The target is a response regulatory domain-containing protein from Undibacterium.

Target sequence: MGNTSTWIAVIDHDAATREALVTLLGTMEWKALSFSSGYLFIDSLRFTQPDCIILDLHMPYMSGFTIMSKLGQLAKKIPVIVLTRHELTEDFKQACLSSAVAILQKPIDEQALNTAIKKALNKKLASFSASRLAI

Starting antibody Fv, with VH and VL each numbered sequentially: VH: EVKLVESGGGLVKLGGSLKLSCAASGFTSRGDWDSWVRQTPEKRLELVAAIFSFTGKTYYPDTVKGLFTISRDNAKNTLYLQMSRLKSEDTALYYCTRLQYGTPDTPLTEYWGQGTSVTVSS VL: DIVLTQSTSSLSASLGDRVTITCRASQDIKGFLSWYQQRPDGTVKLLIYYTDQLASGVPSRFSGSGSGTDYSLTITNLEQEDIATYFCQQGFNRPSFTFGGGTKLEIK

This is the structural model for those sequences.
């Protein structure tokens, strides 16, 4: 799906991680724009929204959990892929999967990331179709 | 030193057309959101066009949709506003603005020019 | 369109004072409320975004607050350079981002 308007938001406080992810996404032919804080990302939603979000959970000031909660409060149906360094306990997975389409453990496997993005973009299309049918 | 400079304003007859320009200089990166905001003689501020630089997607309020067109020349680092079928209520001081979200770990910055005056006469 | 009302169009205060400027939205704007300063020479500056976040270069004596439909800008330790007109702006309902009518602050 080579839509020139499709773009991915990367939200991570660590500059090296942001740069590495944007570069990796570029080699996979995905357009990506990064944000260093949750506040900057949330404010940007007043103009436009990404087709998919790649989100680090553990950030200062506004955590990834807070960002997902705010997206729900804003009724934004943007698929979220969570990145984490933490072990995936059942409680942690349940907390994330109610709001995210995938959880990836760092260090990130390139193929797993690409699969998660394709799943996220496909889920966005399915959710849009279901919404029209349910009236 | 960063700055935005608007030009192309002036006196124009009712129903006429005008193209405004905004030259950006001194910037090390492109803006994420560039826009045109006008201030009417009654001192009210109104957004009239915006463009998301990354995708080129544009936004217009209903009052000017189909009448104004925002565009950007990245090579010249210049923002444009094409206005057509001008009405008396389009008389205003037109500012260009640049908002940057995608910069490194700095607080949000929004730059404004000094404005260019448009007067629509009957 | 979402209407923003700044009920006070003009405000007079003394140097060193604390002043509060209010802005009411016609509907819940989910915290997408910014504050702008326009000085007498026409220079415009973003002060606050997303309710209470300071923009670059803005002194900490400026602060924002609010939720839902009711928002305010507070300036403490008022200085001569704060003579300006202050506008609120909502960014919730694209593409009809709207501004309040402004509150002119004068130092007596």
């Amino acid at each position: 799906m080579g839509n020139t308007s499709t773009w991915i938001a990367v939200i991570d406080h660590d500059a090296a991680t942001r740069e590495a992810l944007v570069t990796l996404l570029g080699t996979m032919e995905w357009k990506a724009l990064s944000f260093s804080s949750g506040y900057l990302f949330i404010d940007s939603l007043r103009f436009t929204q990404p087709d998919c979000i790649i989100l680090d959970l553990h950030m200062p000031y506004m955590s990834g959990f807070t960002i997902m909660s705010k997206l729900g409060q804003l009724a934004k149906k943007i698929p979220v892929i969570v990145l984490t360094r933490h072990e995936l306990t059942e409680d942690f997975k349940q907390a994330c999967l109610s709001s995210a389409v995938a959880i990836l453990q760092k260090p990130i496997d390139e193929q797993a990331l690409n699969t998660a993005i394709k799943k996220a973009l496909n889920k966005k299309l399915a959710s849009f179709s279901a919404s029209r049918l349910a009236i | 030193e960063v700055k935005l400079v608007e030009s192309g304003g002036g006196l124009v007859k009712l129903g006429g057309s005008l193209k405004l320009s905004c030259a950006a200089s001194g910037f090390t990166s492109r803006g994420d959101w560039d826009s045109w905001v006008r201030q009417t003689p009654e001192k009210r501020l109104e957004l009239v066009a915006a463009i998301f630089s990354f995708t080129g997607k544009t936004y217009y309020p209903d009052t000017v949709k189909g009448l104004f067109t925002i565009s950007r020349d990245n090579a010249k680092n210049t923002l444009y506003l094409q206005m057509s079928r001008l009405k008396s209520e389009d008389t205003a001081l037109y500012y260009c603005t640049r908002l940057q979200y995608g910069t490194p770990d700095t607080p949000l910055t929004e730059y404004w020019g000094q404005g260019t005056s448009v007067t629509v006469s009957s | 369109d979402i209407v923003l009302t700044q009920s006070t169009s003009s405000l007079s205060a003394s140097l060193g004072d604390r002043v509060t400027i209010t802005c009411r939205a016609s509907q819940d704007i989910k915290g997408f409320l910014s504050w702008y300063q326009q000085r007498p020479d026409g220079t415009v500056k973003l002060l606050i975004y997303y309710t209470d976040q300071l923009a670059s270069g803005v002194p900490s004596r400026f602060s924002g607050s609010g939720s839902g439909t009711d928002y305010s800008l507070t300036i403490t330790n008022l200085e001569q350079e704060d003579i300006a007109t202050y506008f609120c702006q909502q960014g919730f309902n694209r593409p009809s981002f709207t501004f309040g009518g402004g509150t002119k602050l004068e130092i007596k």

Every structure and outcome here is computed by a model, and none is measured in an experiment.

The first trial swaps VH tyrosine 101 to glutamate, and predicted affinity is far lower. In CDR-H3, Tyr101 lies against the target's Phe35, Leu40, Asp43, Ser44 and Phe47, and hydrogen bonds to Asp43 and Arg46. The model cannot place the variant reliably, so its contacts are unknown. Glutamate probably suffers from lacking the ring and bringing negative charge toward Asp43.

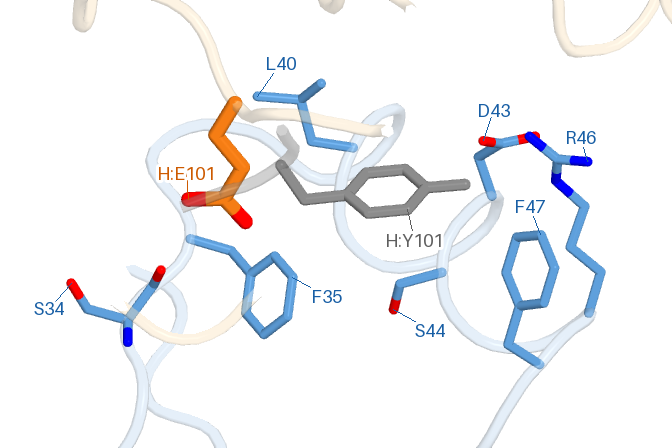
VH tyrosine 101 to glutamate, overlaid on the earlier pose near Phe35, Leu40 and Asp43, with the old side chain gray, the new one orange and target residues blue. These views use one predicted model apiece and draw its polar contacts as dashes; the description keeps to bonds found in a majority of the models.

Swapping VL serine 34 to lysine makes the design far less likely to bind, by the model. This small CDR-L1 residue only grazes the target's Arg46, and the variant has no dependable pose. A long, positive side chain may crowd the arginine or repel it.

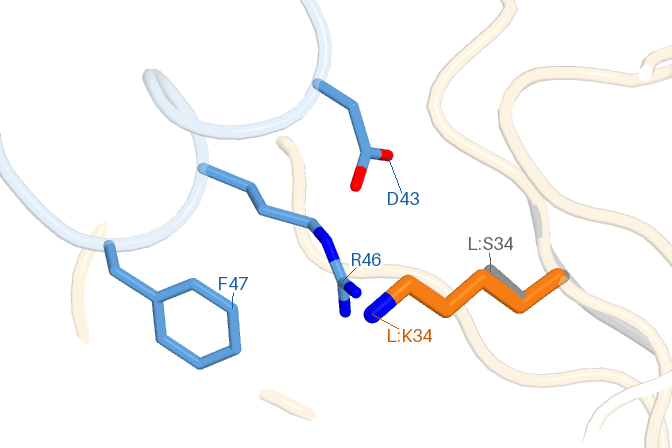
VL serine 34 to lysine, overlaid on the earlier pose near the target's Asp43, Arg46 and Phe47.

The next trial combines VH phenylalanine 54 to proline with VH tyrosine 101 to arginine, and scores far below the running best. Phe54, in CDR-H2, rests on the target's Trp7, Lys31 and Ala32. Again the predicted pose is too uncertain to read. Proline could distort its loop, and arginine replaces a well-connected ring, but the two effects cannot be separated.

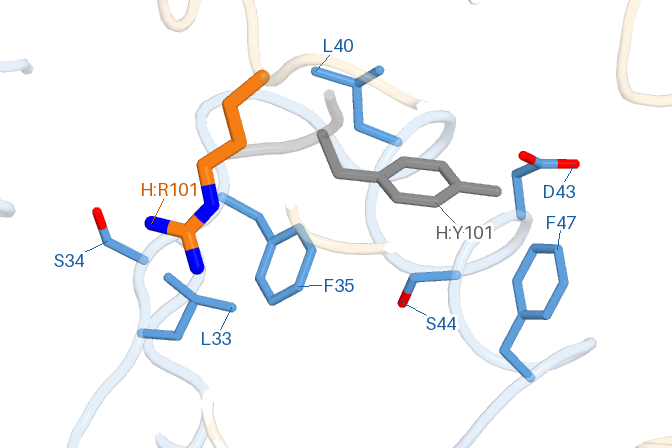
VH tyrosine 101 to arginine, overlaid on the earlier pose near the target's Phe35, Leu40, Asp43 and Phe47.

With VH proline 107 to serine and VL glutamine 89 to asparagine, predicted affinity is far higher. Pro107, in CDR-H3, has no consistent target contact, while serine brushes the target's Leu40. In CDR-L3, Asn89 grazes the target's Arg46 just as glutamine does. VH Tyr59 loses its hydrogen bond to Thr48, and VH Tyr101 loses its bond to the Asp43 backbone. These contacts do not explain the gain, and neither swap can be credited alone, though removing proline might let CDR-H3 settle differently. Both swaps enter the running best.

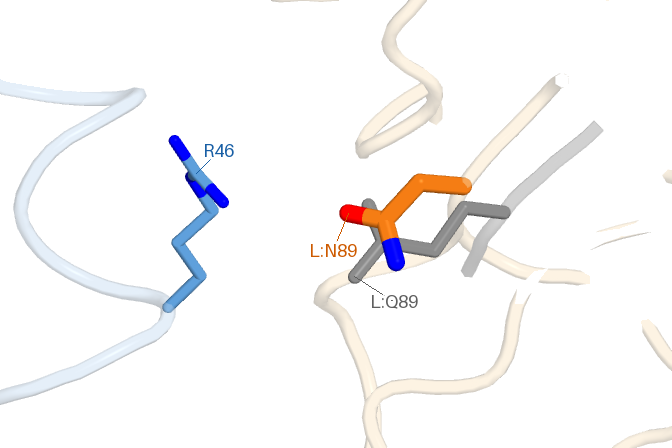
VL glutamine 89 to asparagine, beside the target's Arg46.

Swapping VH phenylalanine 52 to tryptophan together with VH leucine 108 to isoleucine leaves predicted affinity about the same. The larger CDR-H2 ring keeps the target's Thr48 but trades Trp7 for Phe47. In CDR-H3, leucine's firm contact with the target's Leu40 becomes light contact with Leu40 and Asp43, while VH Tyr101 gains a hydrogen bond to the Ser44 backbone. Gains and losses may cancel, and neither swap is kept.

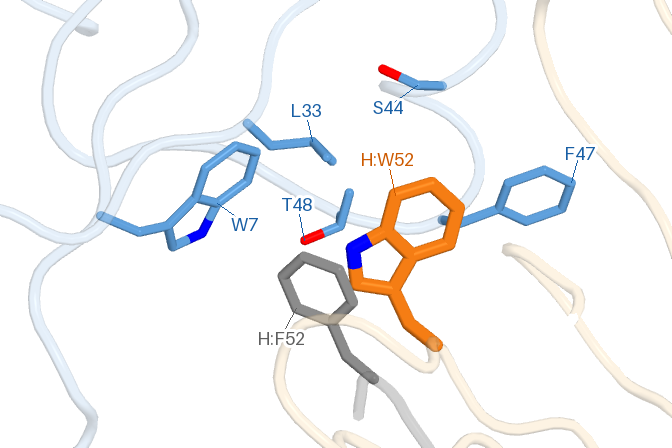
VH phenylalanine 52 to tryptophan, near the target's Trp7, Phe47 and Thr48.

After VL tyrosine 50 to arginine, the design is predicted to bind more weakly. The CDR-L2 tyrosine sits against the target's Tyr39 and Ile42. Arginine keeps Ile42, loses Tyr39 and brings positive charge close to Lys70. Both the lost ring contact and the repulsion plausibly contribute, and tyrosine stays.

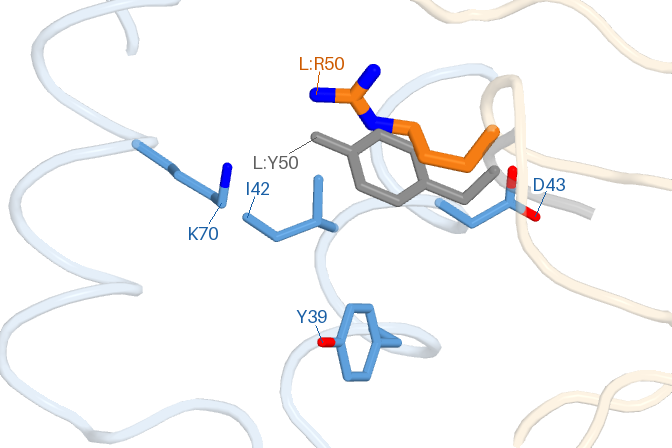
VL tyrosine 50 to arginine, near the target's Tyr39, Ile42 and Lys70.

VL asparagine 89 to aspartate scores level with the running best. A glancing contact with the target's Arg46 becomes a salt bridge, yet brings no clear benefit. The cost of taking a charged group out of water may offset the attraction. Asparagine is retained.

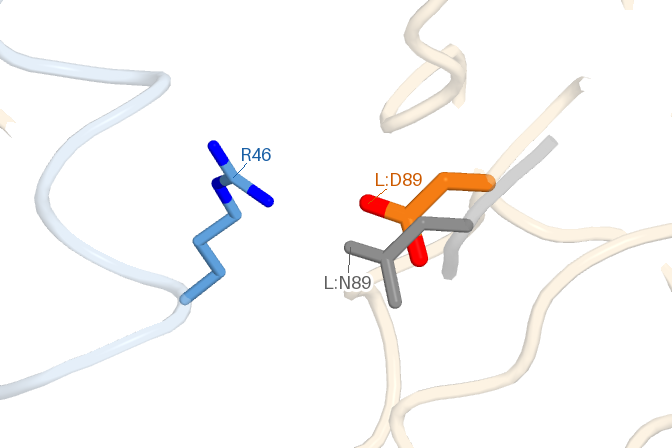
VL asparagine 89 to aspartate, beside the target's Arg46.

Pairing VH threonine 103 to glutamine with VL tyrosine 50 to tryptophan lowers predicted affinity. The CDR-H3 residue exchanges a faint contact with the target's Arg18 for one with Ser36. Tryptophan keeps the target's Tyr39 and Ile42 and adds Lys70, and VL Arg94 gains contact with Thr48. The added contacts give no reason for the decline, which could come from either swap. Both are dropped.

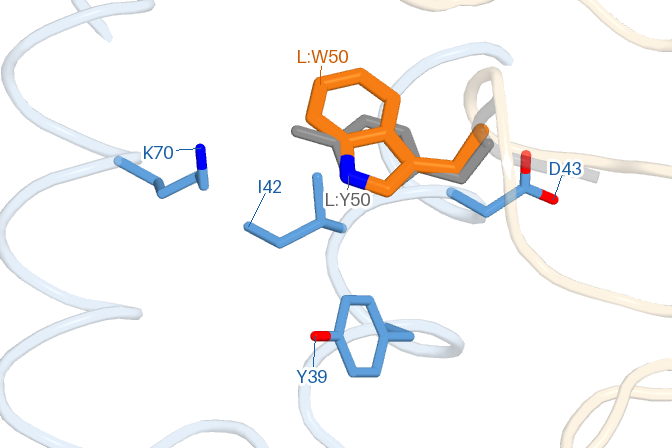
VL tyrosine 50 to tryptophan, near the target's Tyr39, Ile42 and Lys70.

The swap of VL glutamine 53 to leucine scores below the running best. Both side chains lie against the target's Tyr39 from CDR-L2, so the contacts leave the loss unexplained. A polar amide may suit this spot better than a purely hydrophobic tip, and glutamine stays.

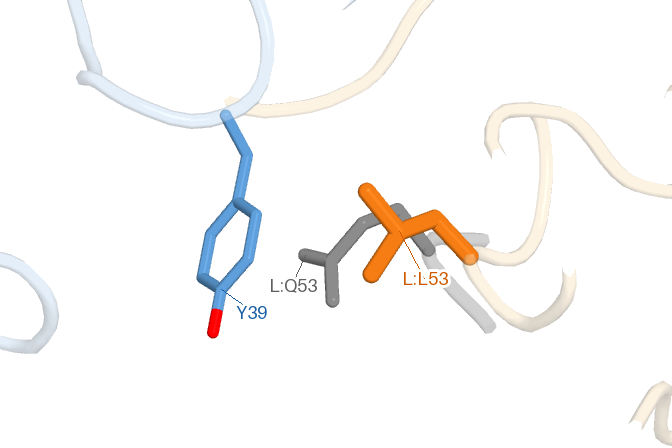
VL glutamine 53 to leucine, beside the target's Tyr39.

With VH phenylalanine 54 to leucine, the design is predicted to bind more tightly. Leucine keeps the contacts with the target's Trp7, Lys31 and Ala32, though a backbone hydrogen bond to Lys31 disappears. VH Asp32 gains contact with the target's Leu33, and VL Phe32 loses Arg46. The patch seems not to need a ring, and a smaller hydrophobic group may let nearby CDR-H1 approach more closely. Leu54 joins the running best.

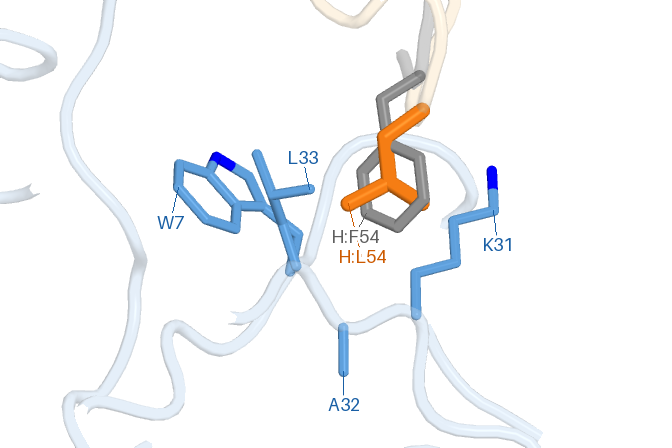
VH phenylalanine 54 to leucine, near the target's Trp7, Lys31, Ala32 and Leu33.

Combining VH leucine 108 to alanine with VL tyrosine 49 to serine makes binding less likely, by the model. Alanine hardly reaches the target's Leu40, which leucine meets firmly. Tyr49, a framework residue, covers the target's Tyr39, Leu40 and Asp43, whereas serine only skims Asp43. VH Tyr101 and VL Phe32 also lose close contact with Asp43, and VL Tyr50 with Tyr39, although Phe32 gains Leu45. Shrinking both residues probably leaves this target helix poorly covered, and the pair is discarded.

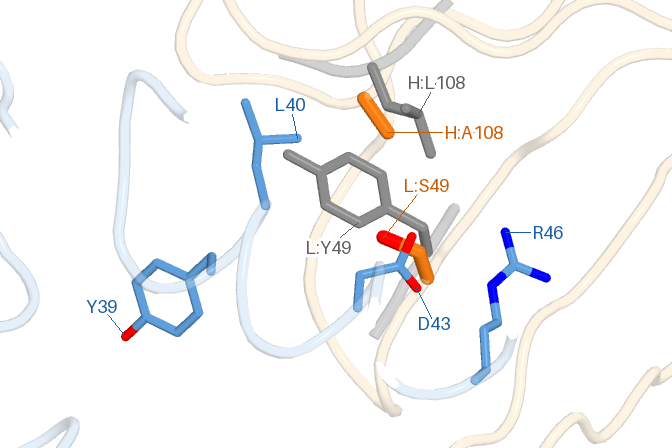
VL tyrosine 49 to serine and VH leucine 108 to alanine, near the target's Tyr39, Leu40 and Asp43.

Predicted affinity is higher after VH tryptophan 33 to valine. The CDR-H1 tryptophan contacts the target's Phe47 and Thr48, and valine keeps only Phe47. VL Phe32 regains Arg46 but loses Asp43, VH Tyr101 loses Phe47, and VH Asp105 gives up a backbone hydrogen bond to Ser36. The contacts offer no clear explanation, but a compact hydrophobic side chain may fit more comfortably beside Phe47. Val33 is carried forward.

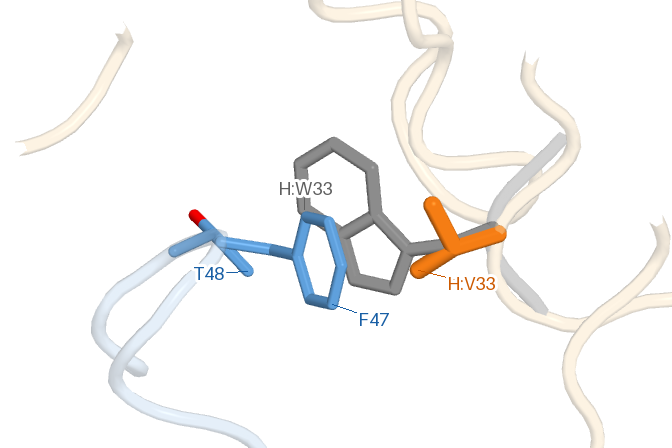
VH tryptophan 33 to valine, beside the target's Phe47 and Thr48.

VH threonine 106 to asparagine makes no clear difference to predicted affinity. The CDR-H3 threonine brushes the target's Ser36 and Leu40, while asparagine sits against Ser36 and hydrogen bonds to it. VL Phe32 meanwhile loses Arg46. The new bond may do little more than replace one to water, and threonine remains.

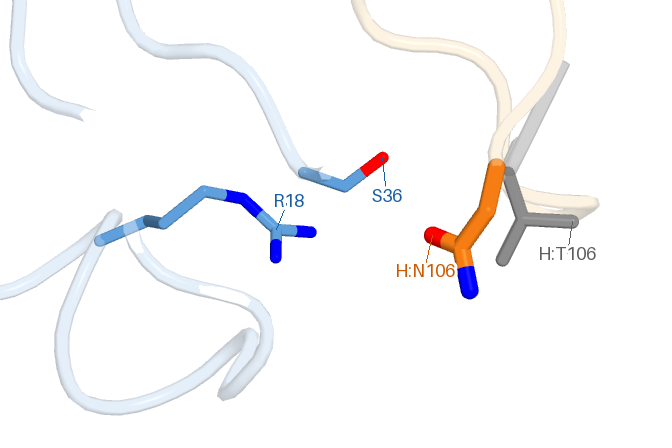
VH threonine 106 to asparagine, near the target's Arg18 and Ser36.

With VL glycine 91 to lysine and VL arginine 94 to tyrosine, both in CDR-L3, the design is predicted to bind far more weakly. Where glycine hardly meets the target's Arg46, lysine presses a like charge against it. Tyrosine keeps Arg94's contact with the target's Phe47 and removes a positive charge near Lys76, but loses the hydrogen bond to the Phe47 backbone. Elsewhere, VH Asp105 bonds to Ser36 again, VL Tyr50 gains Lys70 and VL Tyr49 loses Leu40. Repulsion at Arg46 and the lost bond are both plausible causes, and neither swap is kept.

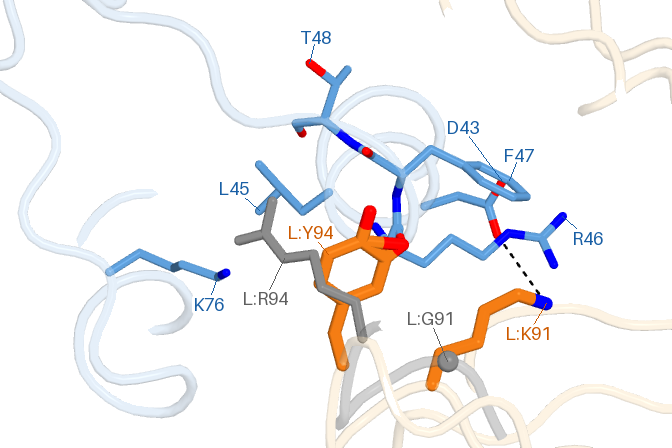
VL arginine 94 to tyrosine and glycine 91 to lysine near the target's Arg46, Phe47 and Lys76, with the old binder overlaid on the new pose.

Swapping VH tyrosine 101 to histidine along with VL asparagine 89 to phenylalanine scores far below the running best. Histidine still meets the target's Phe35, Leu40 and Ser44 but loses Asp43, hydrogen bond included. Phenylalanine only grazes the target's Arg46, as asparagine does, and VL Arg94 gains a bond to the Arg46 backbone. The missing hydroxyl may matter, as may the extra bulk at VL 89. Both swaps are set aside.

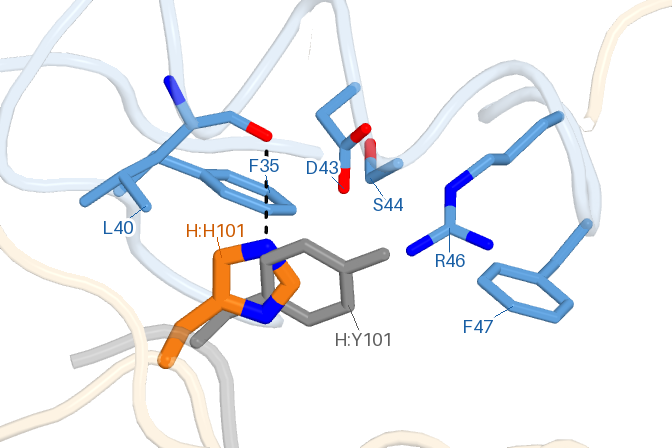
VH tyrosine 101 to histidine, near the target's Phe35, Leu40, Asp43 and Ser44.

The overall best carries VH Val33, Leu54 and Ser107 with VL Asn89. It scores far above the start, with a confidently predicted interface.

Final design: VH: EVKLVESGGGLVKLGGSLKLSCAASGFTSRGDVDSWVRQTPEKRLELVAAIFSLTGKTYYPDTVKGLFTISRDNAKNTLYLQMSRLKSEDTALYYCTRLQYGTPDTSLTEYWGQGTSVTVSS VL: DIVLTQSTSSLSASLGDRVTITCRASQDIKGFLSWYQQRPDGTVKLLIYYTDQLASGVPSRFSGSGSGTDYSLTITNLEQEDIATYFCNQGFNRPSFTFGGGTKLEIK

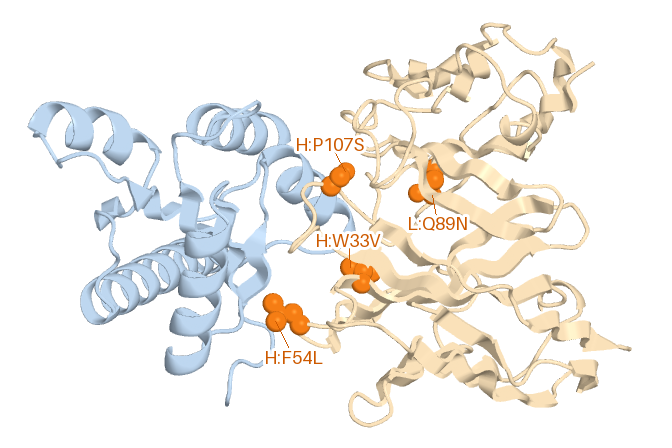
The final complex, with the target pale blue, the binder pale orange and side chains that differ from the start as orange spheres.

The predictions favor a binder that covers the target helix from Tyr39 to Phe47 with aromatic and hydrophobic side chains. Tyrosine is preferred at VH 101, where its ring meets Phe35 and Leu40 and it hydrogen bonds to Asp43; every variant replacing it scores far lower. VL Tyr49, Tyr50 and Gln53 around Tyr39 are worth keeping, as is VH Leu108 against Leu40. The target's Phe47 is surrounded by VH Val33, Tyr59 and Leu99 and by VL Arg94 and Phe97, with Tyr59 and Arg94 bonding to its backbone.

Smaller hydrophobic residues are favored over rings at VH 33 and at VH 54, beside the target's Trp7, and VH Ser107 and VL Asn89 are favored as a pair. The model argues against adding positive charge near the target's Arg46 or Lys70, and against shrinking VL 49 and VH 108 together. An extra salt bridge or hydrogen bond is not, by itself, enough to raise predicted affinity.